# A nanobody against a RelE/ParE family toxin

The target is a type II toxin-antitoxin system RelE/ParE family toxin from an unclassified Psychrobacter.

Target sequence: MSFRLLISEQAEQDMIELAHWYESQQVGLGNRFIDELENTFKIIQNTPQIYVVVYRDVRRGLLRKFPVMVLYLIDNHTIQVIAIMHASRNPLRWQDRVDV

Starting nanobody, numbered sequentially along the chain: QVQLVESGGGLVQAGGSLRLSCAASGYTSSILGMGWFRQAPGKEREGVAAMSTRSGRTLYADSVKGRFTISRDKGKNTVYLQMDSLKPEDTATYYCAAGLFSLESSFYYQWGQGTQVTVSS

Computed backbone of the complex, before any changes:
């Protein structure tokens, strides 16, 4: 049974902001960022426990070609992406999304 | 690579309605948004409406809010623009675009060839 991947409203906004930022740095870079992000989502959907837990039940995946992390939870057959941020970001920038 | 084909344009009386369709083929996960843009002769291309491919969240230009509605089918292969209460000022070539979910044309990578909408008084 395959896992369903859902992206929270906050994580979607993270994704849009990063894509716009990368595109402003170089034409086409936003598109390449989204391609690598989707590859990471596929890895998570195929093997949800591949990445380690870093806070409560939140797991931290990393993109291969961008310094960006994907923070997600697993609940039954659903993966909930809660944040997408630069990998060096202070954990406090996203931990309150889990406490709600 | 996404290919976009618009349809549904035409001539309509002021106050009338049209529904534009944008068929997308080769739709990929790298696209965050689909948008409708328009350009009248002698004017800059302007964003009309956009929809997030993930959540269905929408954006509208102020000039069309309450009159135009962007939507998509369940297969997510076709995006629509329902245009109601049309005005002569809505006369333009309408373009479908795919890209990063914005009303700004610079964030869109792929464009249709356009469909003409003419609103007569």
């Amino acid at each position: 049974m395959s896992f369903r991947l859902l992206i929270s409203e906050q994580a979607e906004q993270d994704m849009i902001e990063l894509a716009h930022w990368y595109e402003s740095q170089q034409v086409g870079l936003g598109n390449r960022f989204i391609d690598e992000l989707e590859n990471t989502f596929k890895i998570i959907q195929n093997t949800p426990q591949i990445y380690v837990v870093v806070y409560r039940d939140v797991r931290r995946g990393l993109l291969r070609k961008f310094p960006v992390m994907v923070l997600y939870l697993i609940d039954n057959h659903t993966i909930q992406v809660i944040a997408i941020m630069h990998a060096s970001r202070n954990p406090l920038r996203w931990q309150d999304r889990v406490d709600v | 690579q996404v290919q976009l084909v618009e349809s549904g344009g035409g001539l309509v009386q002021a106050g009338g309605s049209l529904r534009l369709s944008c068929a997308a083929s080769g739709y990929t996960s790298s696209i965050l948004g689909m948008g409708w843009f328009r350009q009248a002769p002698g004017k800059e291309r302007e964003g009309v409406a956009a929809m997030s491919t993930r959540s269905g969240r929408t954006l509208y230009a102020d000039s069309v809010k309450g009159r135009f509605t962007i939507s998509r089918d369940k297969g997510k292969n076709t995006v629509y623009l329902q245009m109601d209460s049309l005005k002569p000022e809505d006369t333009a070539t309408y373009y479908c675009a795919a890209g990063l979910f914005s009303l700004e044309s610079s964030f869109y990578y792929q464009w249709g060839q356009g469909t003409q909408v003419t609103v007569s008084s």

All structures and binding effects described here are computed predictions, and none is an experimental measurement.

## Polar contacts and the CDR3 loop

Round 1 makes the substitution S102T in the nanobody's CDR3, and the predicted effect is strongly negative. Ser102 only grazes the target's His20, yet with threonine the model cannot place the binder reliably. So faint a contact does not explain the loss. The starting design remains the reference, the best design so far and the basis for each new substitution.

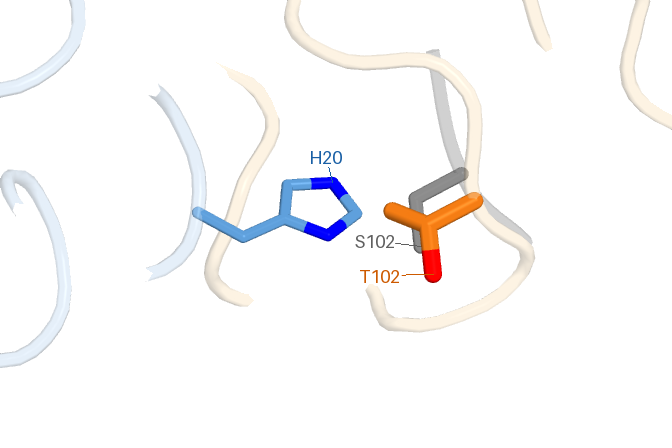
S102T near target His20, with the old side chain in gray, the new one in orange and target residues in blue. Only one of the repeated predictions is pictured each time, with dashes for its possible hydrogen bonds; only those that persist from model to model count as bonds in the text.

In round 2, S55N in CDR2 gives a much poorer predicted binder and is dropped. Ser55 forms a hydrogen bond with the target's Glu12, whereas the variant has no dependable binding position. Asparagine can also donate hydrogen bonds, so the difficulty may lie in where its amide sits relative to the carboxylate.

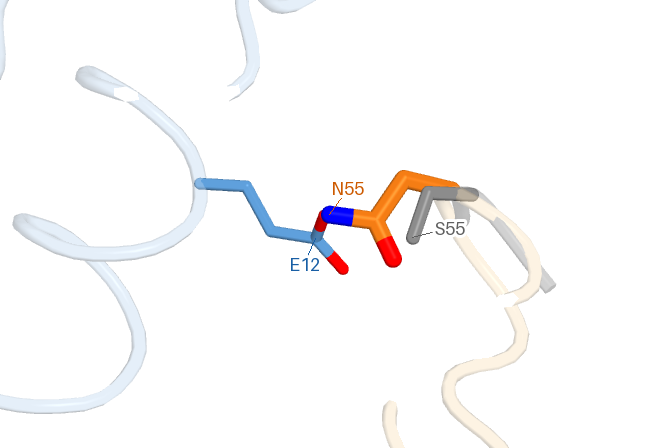
S55N beside target Glu12, with the variant laid onto the earlier design's pose.

Round 3 tests S30I in CDR1, which is predicted to impair binding severely. The serine hydroxyl can act as a hydrogen-bond partner, and in the reference Ser30 bonds to the target's Asn31. Isoleucine replaces that hydroxyl with branched hydrocarbon, and no convincing complex emerges. Either lost polarity or added bulk could be responsible. Serine stays.

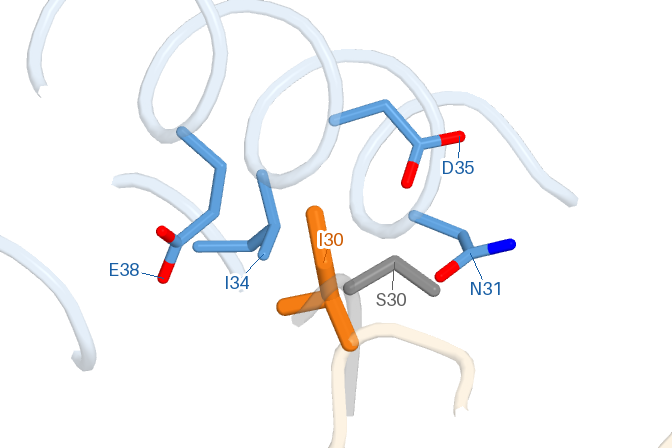
S30I with target Asn31, Ile34, Asp35 and Glu38.

With F101P, the CDR3 substitution of round 4, the nanobody is far less likely to bind, by the model. Phe101 rests against the target's Ile16, a natural pairing of nonpolar groups. Proline removes the aromatic surface and restricts the backbone, and both may contribute to the model's failure to settle on a pose. The reference is unchanged.

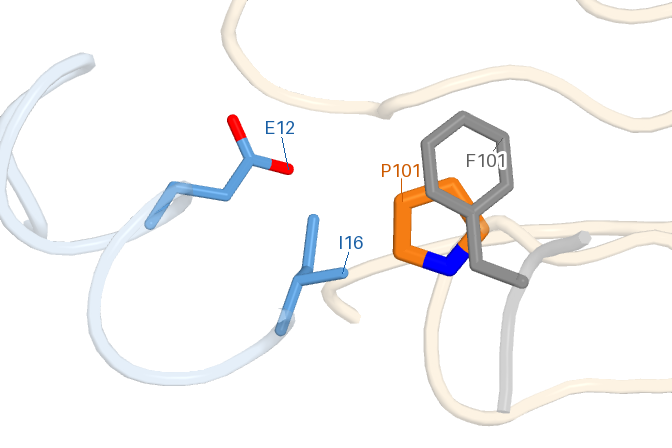
F101P with target Glu12 and Ile16.

Round 5 returns to position 102 with S102K, a poorer predicted binder that is not kept. Where serine brushed the target's His20, lysine hydrogen-bonds to Gln13 and lies along Ile16. Elsewhere, the binder's Ser30, Arg57 and Phe107 gain contact with target Ile34, Glu9 and Ile16, respectively, but its Leu100 and Phe107 both lose their packing against target Glu23. That loss may outweigh the gains: new contacts can come at the expense of existing ones.

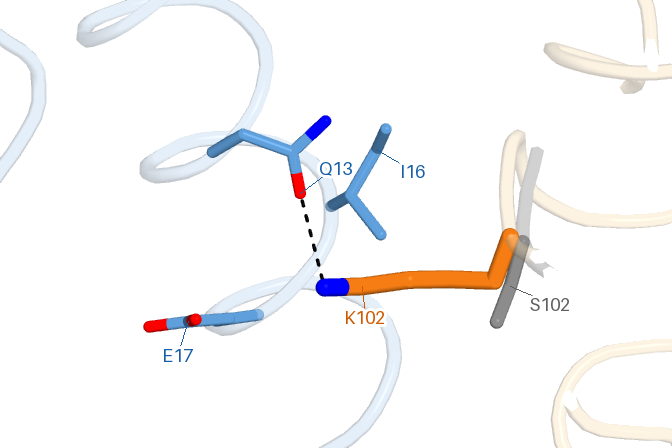
S102K with target Gln13, Ile16 and Glu17, with the old binder laid onto the new pose.

## Side chains facing the target's helices

The predicted effect of S30A in CDR1, in round 6, is strongly negative, so it is discarded. Alanine is essentially serine without the hydroxyl, the likely partner of target Asn31, and the variant cannot be positioned with confidence. Since a smaller and a larger nonpolar residue both fare badly here, the missing hydroxyl is a better common explanation than crowding.

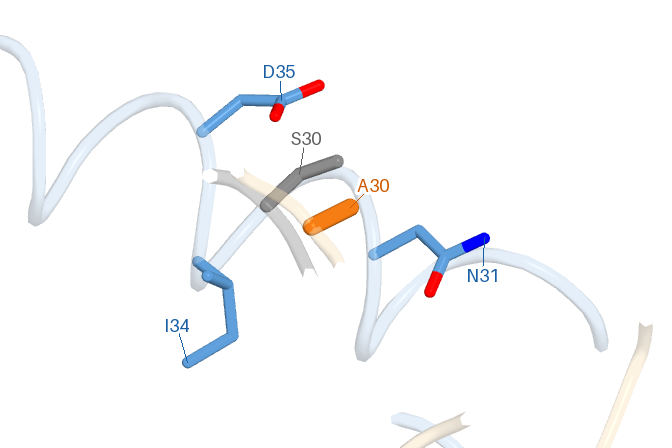
S30A with target Asn31, Ile34 and Asp35.

Round 7 introduces R57Q in CDR2 and yields a much poorer predicted binder. Arg57 hydrogen-bonds to the target's Gln13. Glutamine is polar too, but shorter and uncharged, and with it the modelled complex becomes uncertain. Arginine's reach may matter, as may its positive charge near the target's acidic Glu9 and Glu12. Arg57 is retained.

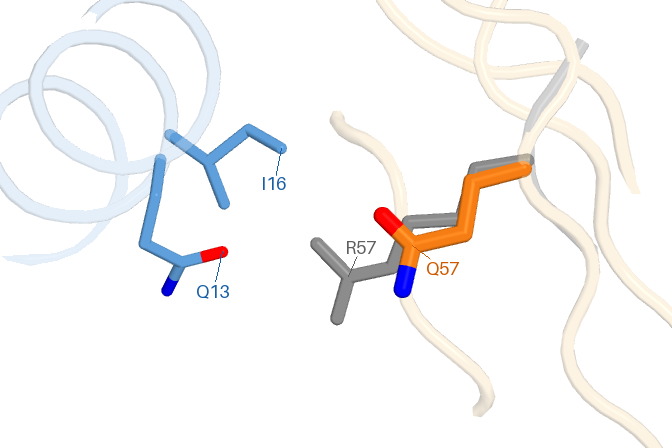
R57Q with target Gln13 and Ile16, the variant superimposed on the earlier pose.

F107S, in round 8, is predicted to impair binding greatly. In CDR3, Phe107 lies against the target's His20 and Glu23. Even polar residues offer surfaces for packing, here an imidazole ring and the carbon stem of a glutamate. Serine is probably too small to cover them, and the model finds no credible arrangement. The reference keeps its phenylalanine.

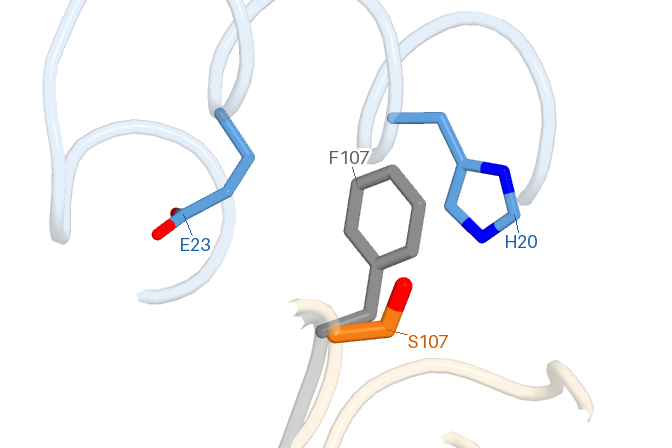
F107S with target His20 and Glu23, the variant superimposed on the earlier pose.

In round 9, L32Q in CDR1 makes the nanobody far less likely to bind, by the model, and is set aside. Leu32 nestles against the target's hydrophobic Met15 and Ile34, while the glutamine variant has no reliable pose. Although similar in size, glutamine would bring an amide to side chains that cannot readily replace its hydrogen bonds with water, a plausible source of the penalty.

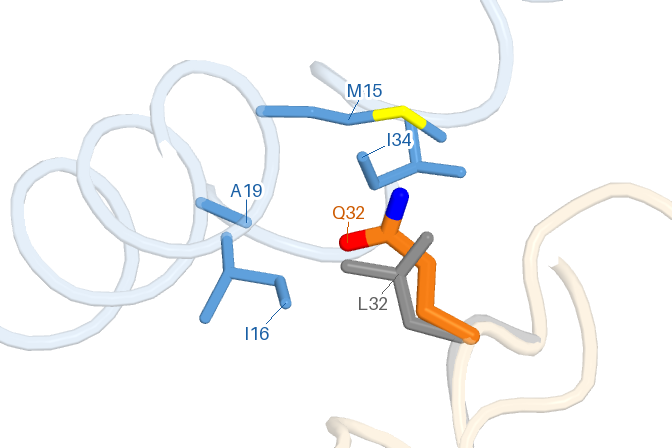
L32Q with target Met15, Ile16, Ala19 and Ile34, the variant superimposed on the earlier pose.

## CDR2 and the neighbouring loops

Round 10 makes R54Y in CDR2, and the predicted effect is positive. Arg54 packs against the target's Ile7 and Met15 and forms a salt bridge with Glu38. Tyrosine keeps that packing, extends it to Glu12 and hydrogen-bonds to Glu38 instead. The backbone of the binder's Ser55 also gains a hydrogen bond to Glu12. A ring with a polar tip seems to suit this mixed surface well enough to make the salt bridge dispensable. This variant becomes the reference.

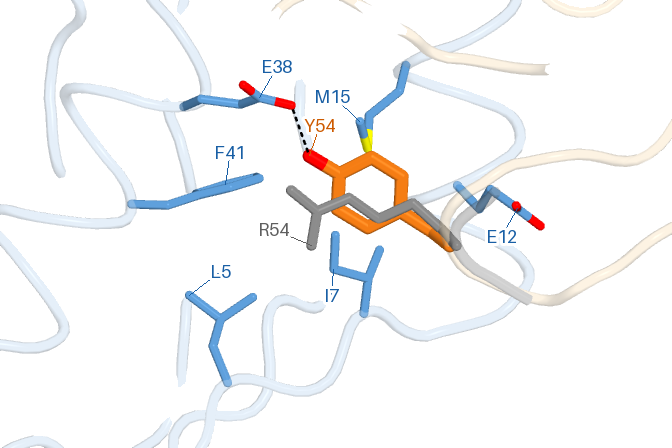
R54Y with target Leu5, Ile7, Glu12, Met15, Glu38 and Phe41.

Round 11 repeats F101P in the new reference, again giving a much poorer predicted binder. Here Phe101 both contacts the target's Ile16 and hydrogen-bonds to His20 through its backbone. With proline, the placement is once more unresolved. The change in CDR2 apparently cannot offset the loss of this ring or the altered CDR3 backbone, and Phe101 stays.

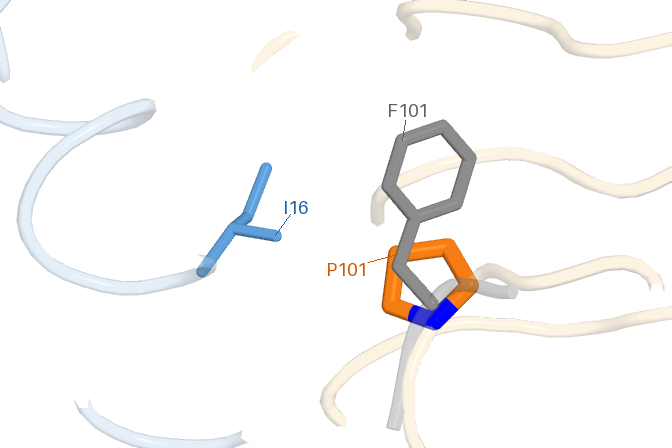
F101P beside target Ile16, the variant superimposed on the earlier pose.

S52H, the CDR2 substitution of round 12, is predicted to impair binding sharply. Ser52 hydrogen-bonds to the target's Glu12, which binder residues 54 and 55 also touch. An imidazole may be too large to make the same bond in that busy spot, and the variant gives no trustworthy complex. It is not carried forward.

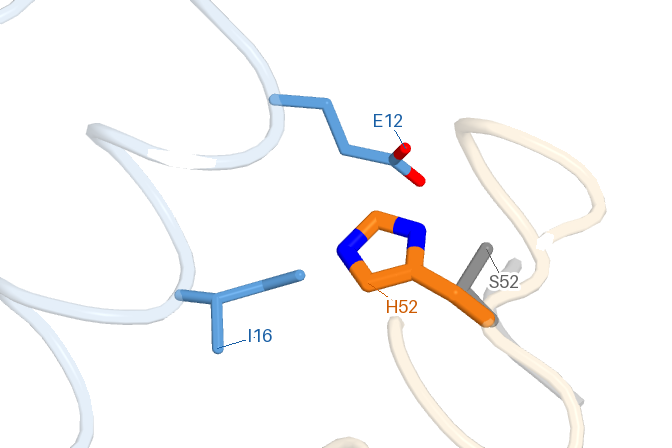
S52H with target Glu12 and Ile16, the variant superimposed on the earlier pose.

Round 13 tests I31K in CDR1, and the result is a better predicted binder. The binder's Ile31 only skims the target's Ile34, and lysine is similarly marginal, grazing Ile34 and Glu38. The backbone of the binder's Tyr54 gains a hydrogen bond to target Glu12. These contacts explain the improvement poorly, though a positive charge near an acidic surface could help. Lys31 joins Tyr54 in the reference.

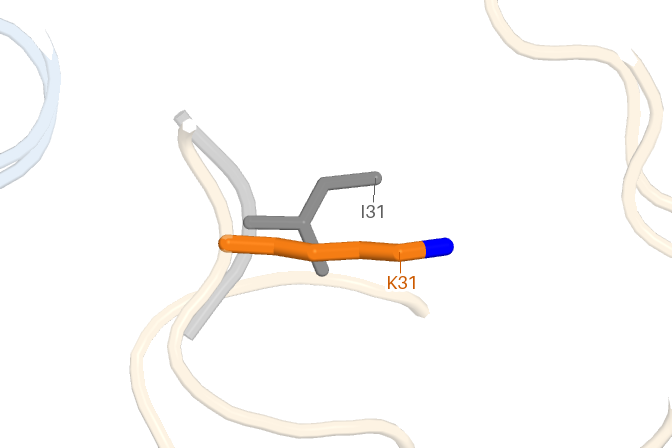
I31K, with no target residue close enough to be drawn.

## CDR3 along Ile16, His20, Glu23 and Asn31

In round 14, F101Y leaves predicted binding about the same. Tyrosine preserves both the packing against target Ile16 and the backbone hydrogen bond to His20. Meanwhile, the binder's Tyr109 switches its hydrogen bond from target Asn31 to Glu23. Taken with the proline results, this suggests that position 101 benefits from an aromatic ring on an ordinary backbone and gains nothing from a hydroxyl. The reference keeps Phe101.

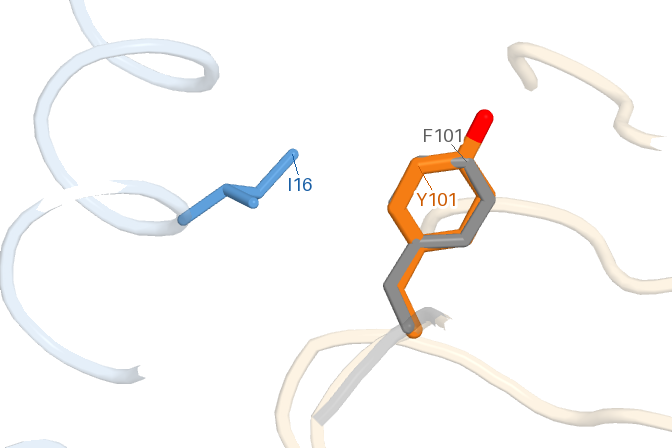
F101Y beside target Ile16.

L100F, in round 15, has a strongly negative predicted effect and is dropped. Leu100 touches the target's Glu23 and Gly30 and hydrogen-bonds to His20 through its backbone. Phenylalanine adds packing with Ala19 and His20 but loses that bond. The binder's Arg57 gains a salt bridge to target Glu12, and its Phe107 reaches Ile16. However, Tyr54 and Ser55 in CDR2 lose their backbone bonds to Glu12, and Tyr54 no longer packs against it. The larger ring may shift the binder enough to disturb another loop.

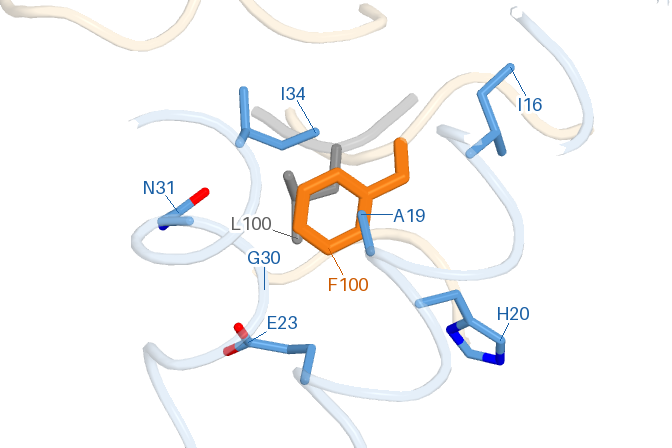
L100F with target Ile16, Ala19, His20, Glu23, Gly30, Asn31 and Ile34.

Round 16 makes Y109H, and the nanobody is about as likely to bind as before, by the model. Like tyrosine, histidine lies against the target's Asn31 and hydrogen-bonds to it. Both offer a flat ring with a polar group, which appears sufficient here. With no clear gain, Tyr109 remains.

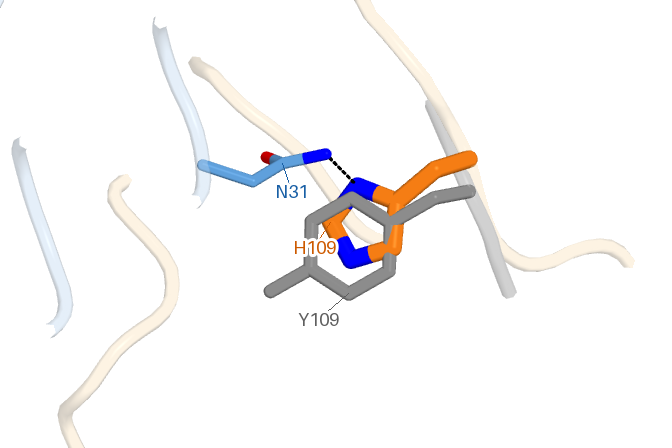
Y109H beside target Asn31.

The predicted effect of S106D in round 17 is essentially neutral. Serine and aspartate alike make only glancing contact with the target's Glu23. Two carboxylates might be expected to repel, but this position is probably peripheral enough for water to screen them. The reference stands.

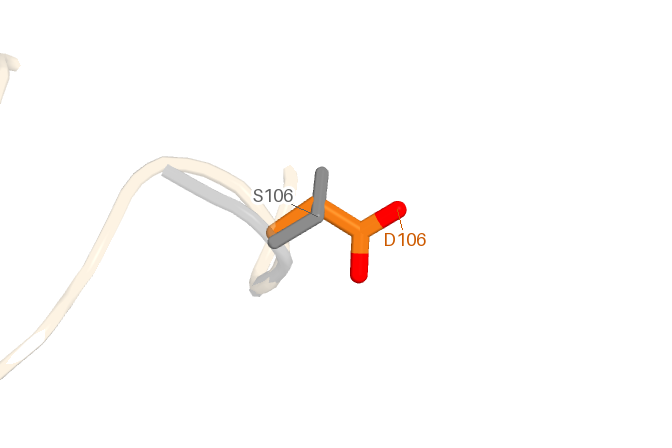
S106D, with no target residue near enough to be shown.

## CDR2 around Glu12

Round 18 tries S52E, which is predicted to impair binding heavily. It replaces the serine that hydrogen-bonds to target Glu12 with another carboxylate, and the model cannot locate the binder with any certainty. Charge repulsion is plausible, but histidine also fared badly, so the shared lesson is probably that this position needs a small hydrogen-bond donor. Ser52 is kept.

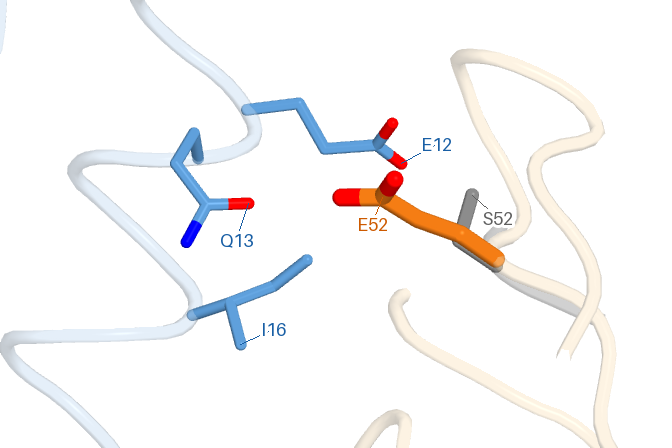
S52E with target Glu12, Gln13 and Ile16, the variant superimposed on the earlier pose.

In round 19, S55R is predicted to improve binding. Ser55 hydrogen-bonds to the target's Glu12 through both side chain and backbone. Arginine keeps the backbone bond, lies along Ser8, Glu9 and Glu12, forms a salt bridge with Glu9 and hydrogen-bonds to the backbone of Ile7. The binder's Ser30 also gains packing against target Ile34 and Asp35 and a hydrogen bond to Glu38. Arginine's length and charge probably secure partners unavailable to the asparagine tried in the starting design. The substitution is carried forward.

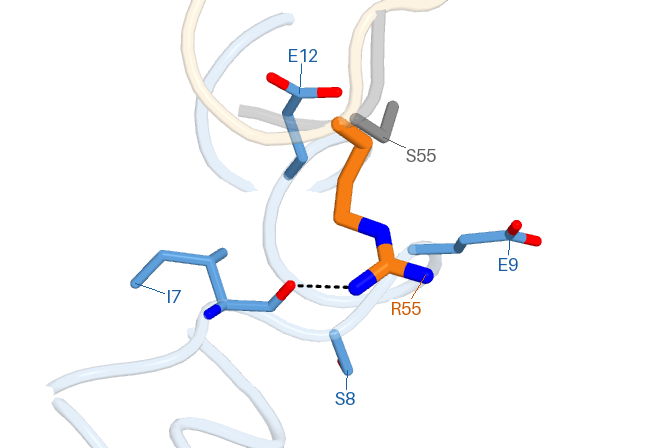
S55R with target Ile7, Ser8, Glu9 and Glu12.

## The interface as a whole

The best design combines I31K, R54Y and S55R. It is a far better predicted binder than the starting nanobody, and its interface is modelled with confidence.

Final sequence: QVQLVESGGGLVQAGGSLRLSCAASGYTSSKLGMGWFRQAPGKEREGVAAMSTYRGRTLYADSVKGRFTISRDKGKNTVYLQMDSLKPEDTATYYCAAGLFSLESSFYYQWGQGTQVTVSS

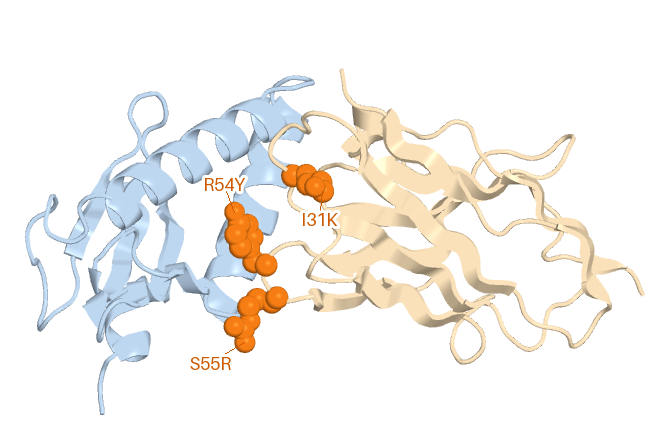
The final complex, with the target in pale blue, the binder in pale orange and the side chains that differ from the start as orange spheres.

In CDR2, the predictions favor a close network around target Glu12, involving a small serine at binder position 52 and the backbones of positions 54 and 55. Tyr54 covers target Ile7, Met15 and Phe41 while bonding to Glu38. Long, positive arginines at 55 and 57 reach target Glu9 and Gln13, respectively.

In CDR1, they favor hydrophobic Leu32 against target Met15, Ile16 and Ile34, and a hydroxyl at position 30, which in the final complex bonds to target Asp35 and Glu38. Lysine is preferred to isoleucine at peripheral position 31.

In CDR3, they favor leucine at 100, with its backbone bonded to target His20, and aromatic rings at 101 and 107 to cover target Ile16, His20 and Glu23. Serine is the best residue tried at 102. Position 109 accepts tyrosine or histidine against target Asn31, and 106 tolerates aspartate.

The predictions argue against nonpolar residues at binder position 30, larger ones at 52 or 100, proline at 101, and short or neutral polar replacements such as Gln32, Asn55, Gln57 and Ser107. Added contacts are favored when they preserve the existing bonds to target Glu12 and His20 and the packing against Glu23.